Substitutions in a minibinder designed against a GyrI-like protein

The target was a GyrI-like small molecule binding domain-containing protein from Paenibacillaceae.

Target sequence: MQKSIAVELVEVAPFKALAVRTGMTPDKSGTRVAWSTLTAQVPLKDARLTDGPSAYVFIPQEQWSKQVDTLWVGLAVHEFGDVPDGIETLEVCGGLCASARVYGNEVHMWRVYDAMFAWLEQSPDYELDRREGVFGMETFPLEPLNALTIPYTEIETFDFTMLYPVRKKSGF

Starting binder sequence: GAEELEREIEELEADGDIDPELARRGVQLALRVQAALAEADEDDPEYPRLRRILRRIKRLLSRFFFMGFNALIDDDDN

Here is the predicted structure of the unmutated complex.
């Protein structure tokens, strides 16, 4: 089970997204429902979508010091165009992100989270960018299996990438 | 034992602050409970208790973890 876990710095270009906002609820249904709502209004063949689209979960990074209560499920677009009712627009500024890929079982996924948090805690040079408007991101492939459409307990292999914006620590 | 692990999750649940260190403590506790489950006989009286502790940890982490998978964790295991 010993898979290599690497946390890397990557630069994410700014992009636009069409997204559905949802809350963290006790029934844990929000993300799948948000995905269904989004794709009912923005089908996956929509011409606005970027090439080879991935699904995104966006979480405001200022919530890292608070309980997470809001997130967005989205798709990257070249332009917003006409925005259907119930769909929000996000302008994602990107920038330098700490990145780690999860590709493995649930135990491996938890170990990747542990590695990411250890990296953030131990970094001499970087810290989470917690400014208002900055989103943490997790990206999910739509092929061969779109994890946002299936129950968590049915997922045997998790496949997604964490992207958490960072900034240089204030030293000078 | 299971009693010690249960006290640890209770302490994490009582903490009001959300930060990467709390999330990391939660993940490390989950890994310890999963290791205990892997060693336990399913007929062990402690097995259902360990499963309940793991479910509590996952619920706690879904408050602090920021990915859609954790927001979708169903508390009802059949």
């Amino acid at each position: 089970m010993q898979k290599s876990i690497a946390v890397e710095l990557v630069e994410v270009a700014p992009f636009k997204a069409l997204a559905v906002r949802t809350g963290m609820t006790p029934d844990k249904s929000g993300t799948r429902v948000a995905w269904s709502t989004l794709t009912a209004q923005v089908p996956l063949k929509d011409a606005r979508l970027t090439d080879g689209p991935s699904a995104y979960v966006f979480i405001p990074q200022e919530q890292w010091s608070k309980q997470v209560d809001t997130l967005w499920v989205g798709l990257a677009v070249h332009e917003f165009g006409d925005v259907p009712d119930g769909i929000e627009t996000l302008e994602v500024c990107g920038g330098l992100c700490a990145s780690a890929r999860v590709y493995g079982n649930e135990v491996h996924m938890w170990r990747v989270y542990d590695a990411m948090f250890a990296w953030l805690e131990q970094s001499p040079d970087y810290e989470l960018d917690r400014r208002e408007g900055v989103f943490g991101m997790e990206t999910f492939p739509l092929e061969p299996l779109n994890a946002l459409t299936i129950p968590y307990t049915e997922i045997e292999t998790f496949d997604f990438t964490m992207l958490y914006p960072v900034r240089k620590k204030s030293g000078f | 034992g299971a009693e010690e692990l249960e006290r640890e999750i209770e302490e994490l649940e009582a903490d009001g602050d959300i930060d990467p260190e709390l999330a990391r403590r939660g993940v490390q506790l989950a890994l310890r409970v999963q290791a205990a489950l892997a060693e336990a006989d399913e007929d062990d009286p402690e097995y259902p208790r360990l499963r309940r502790i793991l479910r509590r940890i996952k619920r706690l982490l879904s408050r602090f973890f920021f990915m859609g998978f954790n927001a979708l964790i169903d508390d009802d295991d059949n």

All structures and binding outcomes described here were computed, and none was measured.

As a result of substituting I to D at position 18 and F to V at position 69, predicted affinity increased. Binder I18 had rested against target W64, K66 and Q67, whereas the aspartate had no lasting partner. Position 69 exchanged target Y152 for F140, and binder R24 lost its salt bridge to target D114. These contacts did not readily explain the gain. The double mutant became the parent sequence.

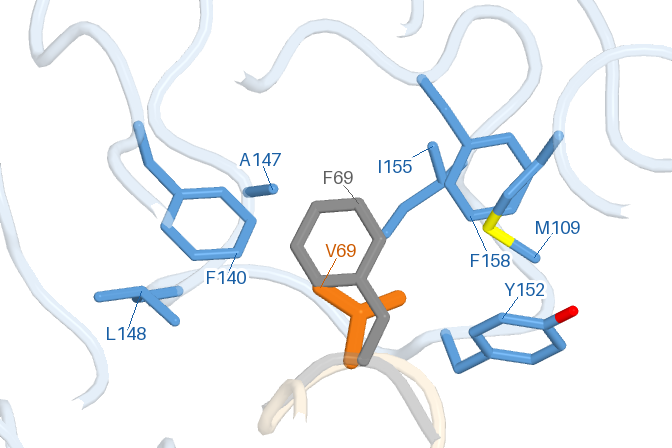
F to V at position 69, with the old side chain gray, the new one orange and target residues, including F140 and Y152, blue. Dashes in these pictures mark polar contacts in a single prediction; the description keeps to bonds found in a majority of the models.

Introducing Q to L at position 34, G to P at position 68 and I to E at position 73 gave tighter predicted binding. Leucine kept the contact with target V107, plausibly a better match for that nonpolar residue. Proline gave up glycine's backbone hydrogen bond to target T31 and grazed Y152, while position 73 moved from the edge of target K28 onto T153. All three were kept, their separate contributions unresolved.

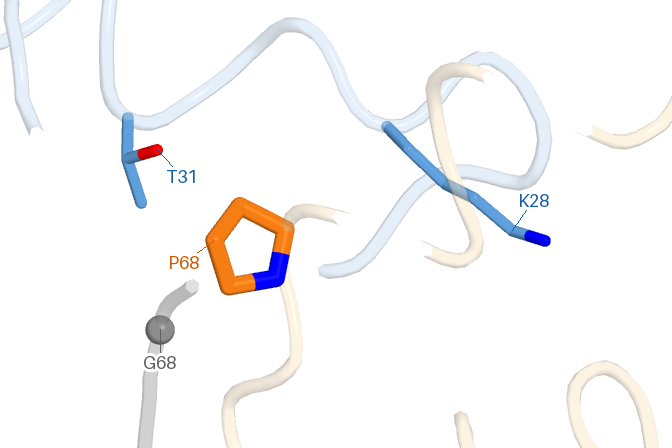
G to P at position 68 near target K28 and T31, with the old binder superimposed on the new pose.

With L to E at position 31, the binder was expected to bind far less tightly. The leucine, in binder helix 2, had lain against target V107, W110 and R111, and the mutant could not be placed reliably. Burying a charge on this largely nonpolar patch was probably costly, despite the nearby arginine. Leucine was retained.

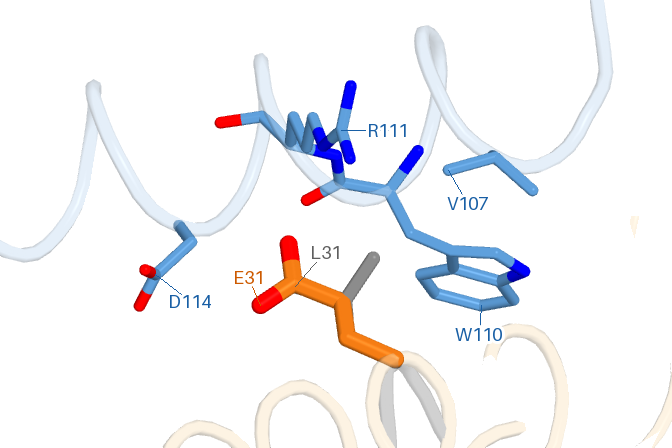
L to E at position 31 near target V107, W110 and R111, with the mutant superimposed on the earlier pose.

The mutant with L to K at position 34, F to Y at position 65 and A to N at position 71 underperformed the parent sequence in the predictions. Lysine still met target V107, and asparagine brushed target Y152 and T153. The larger change was at loop position 65, where phenylalanine had contacted target S65, W110, Y113 and F117, but tyrosine faced M24, V57, I59, V68, L71 and E138. Leaving the aromatic cluster may have hurt, although this was not isolated. None was kept.

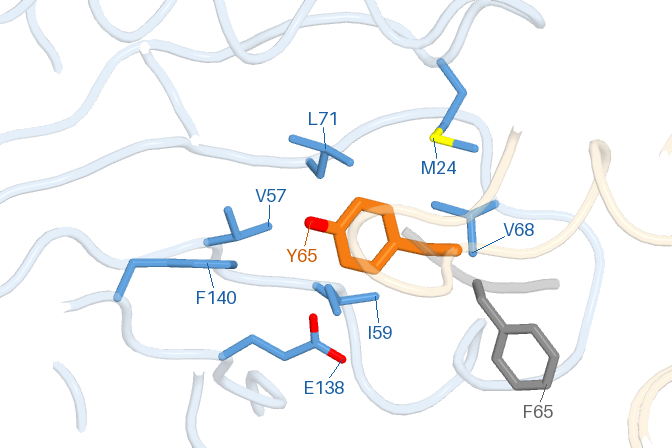
F to Y at position 65, with target M24, V57, I59 and E138.

After substitution of P to K at position 68 and E to T at position 73, computed affinity fell sharply. Lysine formed a salt bridge with target E106 and lay against W110 and Y152, while threonine left target T153 and only skimmed K28. The binder also shifted, so the new ion pair may have come at the expense of the overall fit. Both were discarded.

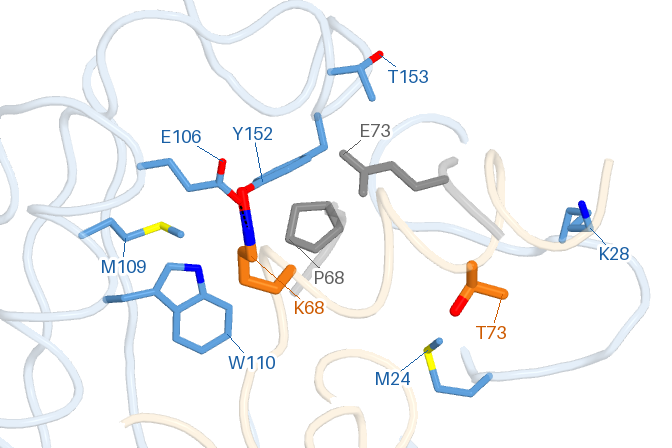
P to K at position 68 and E to T at position 73, with target K28, E106, W110 and Y152.

Introducing D to E at position 74 left predicted binding about steady. Neither acidic residue had a persistent target partner in this pose, so the extra methylene presumably mattered little. The parent sequence was unchanged.

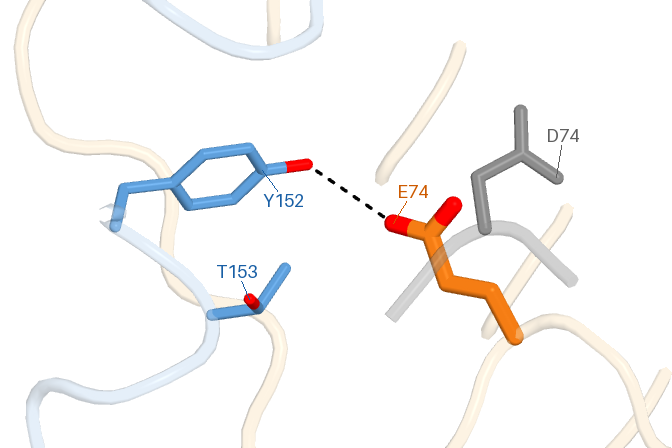
D to E at position 74 near target Y152 and T153, with the old binder superimposed on the new pose.

With E to P at position 73, the binder was expected to bind about as tightly as before. The contact with target T153 disappeared, and binder V69 reached target W110. The glutamate's contact thus seemed dispensable or compensated, and the substitution was not adopted.

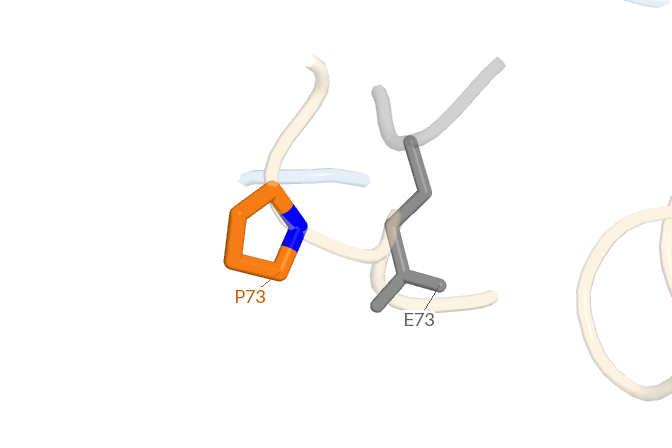
E to P at position 73, with the old binder superimposed on the new pose and no target residue near enough to draw.

The mutant with R to V at position 24, V to H at position 27 and L to I at position 31 fell far short of the parent sequence in the predictions, and had no reliable pose. Binder R24 had formed salt bridges with target D114 and E121, while V27 and L31 had covered target W110. Losing the positive charge, enlarging position 27 or branching position 31 differently could each have disrupted this face of helix 2. All were dropped.

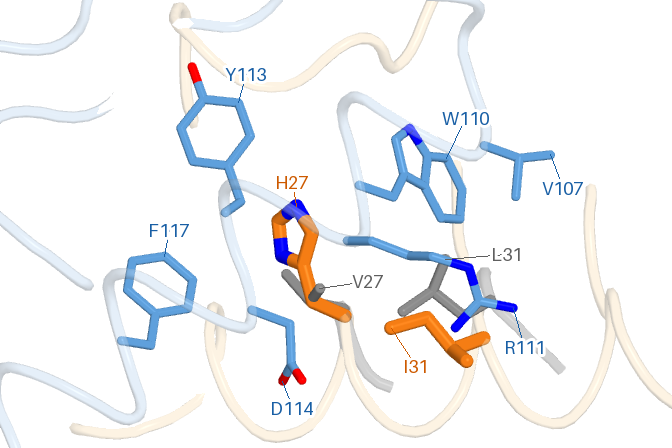
V to H at position 27 and L to I at position 31, with target V107, W110 and D114.

As a result of substituting K to Y at position 58, predicted affinity rose. The lysine, in binder helix 3, had formed a salt bridge with target E106. Tyrosine packed against and hydrogen bonded to both E106 and W110, suggesting that a ring bearing a hydroxyl suited this mixed surface better than a flexible cation. This mutant became the parent sequence.

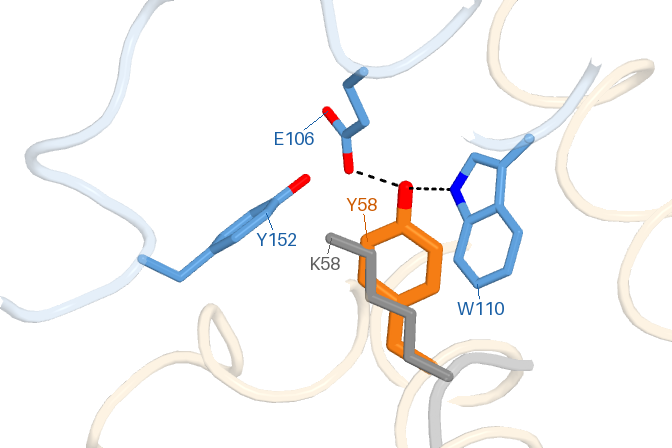
K to Y at position 58, with target E106, W110 and Y152.

Introducing V to N at position 27, F to L at position 65 and F to V at position 66 gave much looser predicted binding. Asparagine hydrogen bonded to the backbone of target W110 but put a polar amide beside Y113 and F117. Leucine kept the aromatic neighbors of binder F65 while losing its backbone hydrogen bond to target K28. Position 66 held on to target V57 but traded T31, L71, F140 and L148 for I59 and E138. The cause could not be assigned, and none was kept.

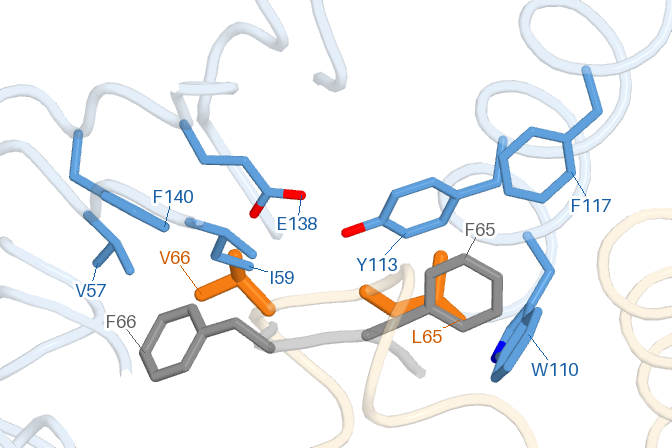
F to V at position 66 and F to L at position 65, with target V57, W110, F117 and E138.

With P to V at position 20, V to A at position 27 and F to N at position 66, the binder was expected to bind more tightly. The pose shifted, and V20 met target W64, L120 and E121, where proline had made no lasting contact. Alanine sat against target W110 and D114, perhaps allowing a closer approach. N66 lost most of phenylalanine's packing but formed a backbone hydrogen bond to target E138, and binder D19 gained a salt bridge with target R130. The three were carried forward as a set.

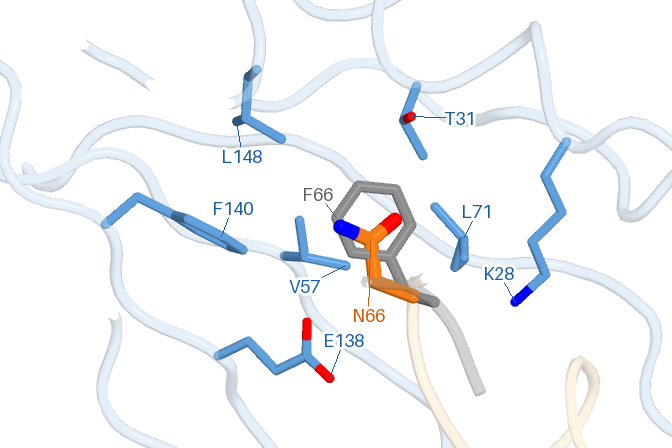
F to N at position 66, with target V57, L71, E138 and F140.

The mutant with P to Q at position 68 underperformed the parent sequence in the predictions. Where proline had just reached target Y152, glutamine lay against W110 and Y113 and hydrogen bonded to the latter. However, binder Y58 and R63 lost hydrogen bonds to target W110 and the Q63 backbone, respectively. As with the earlier lysine, a long, flexible residue may have disturbed a geometry that proline supported. Proline stayed.

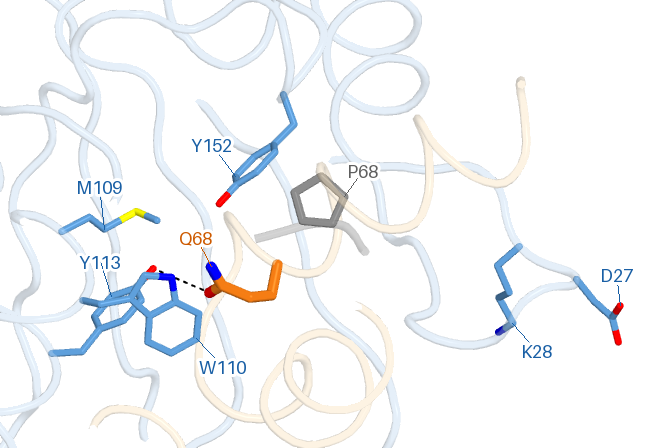
P to Q at position 68, with target W110, Y113 and Y152.

As a result of substituting F to I at position 65, computed affinity increased. Both residues contacted target W110, Y113 and F117. Binder A27 now also reached target Y113, although Y58 no longer hydrogen bonded to W110. The compact, branched isoleucine may have fitted the cluster more closely; the earlier leucine, accompanied by other substitutions, offered no clean comparison. Isoleucine entered the parent sequence.

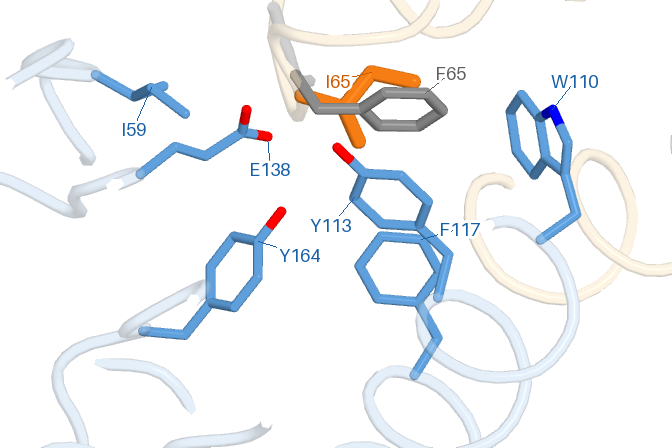
F to I at position 65, with target W110, Y113 and F117.

Introducing E to R at position 21 left predicted binding essentially unchanged. It removed a like-charge pairing with target E121, but arginine made only glancing contact there, suggesting that charge mattered little at this position. Glutamate was retained.

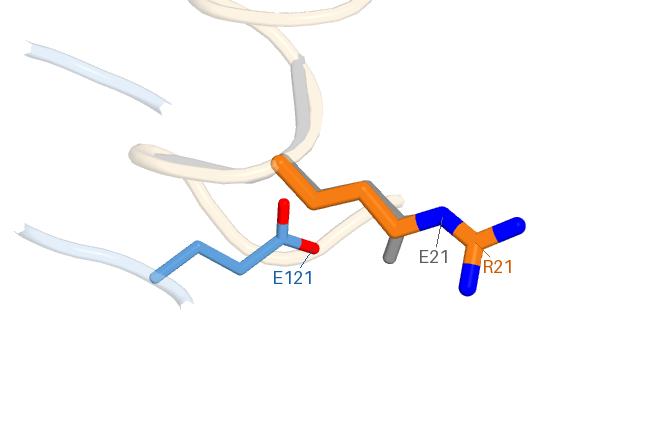
E to R at position 21, with target E121.

With A to Q at position 30 and E to D at position 73, the binder was expected to bind less tightly. Position 30 remained against target W110. Binder E73 had by then come to contact target G30 and hydrogen bond to the T31 backbone, whereas the shorter aspartate only grazed R32. Either that loss or crowding at W110 could have been responsible, and neither substitution was kept.

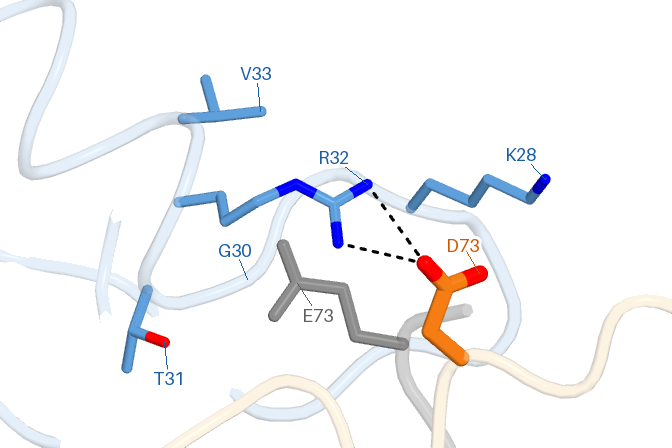
E to D at position 73, with target G30, T31 and R32.

The best design was therefore the mutant that introduced I65. It had a confidently modelled interface, was predicted to bind far better than the start, and carried D18, V20, A27, L34, Y58, I65, N66, P68, V69 and E73.

Best binder sequence: GAEELEREIEELEADGDDDVELARRGAQLALRVLAALAEADEDDPEYPRLRRILRRIYRLLSRFINMPVNALEDDDDN

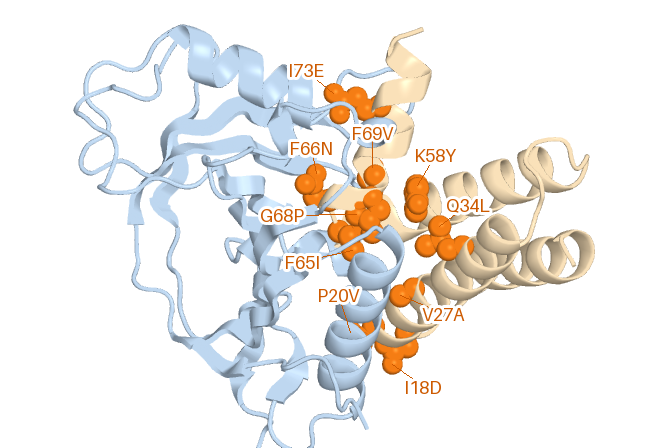
The whole complex, with the target pale blue, the binder pale orange and side chains differing from the start as orange spheres.

Overall, the predictions favored nonpolar coverage of the target helix bearing V107, W110, Y113 and F117, with leucines at binder positions 31 and 34, small residues at 27 and 30, and isoleucine at 65. Binder V20 extended this coverage to target W64 and L120. The polar margins were met by binder Y58 at target E106, R24 at D114 and E121, and N66 at E138. Support was clearest for L31, Y58, I65 and P68, each compared through a single substitution. The predictions disfavored a negative charge at 31, long polar residues at 68 and, less certainly, polar or bulky residues at 27. They did not reliably reward an added salt bridge or hydrogen bond when the surrounding fit changed.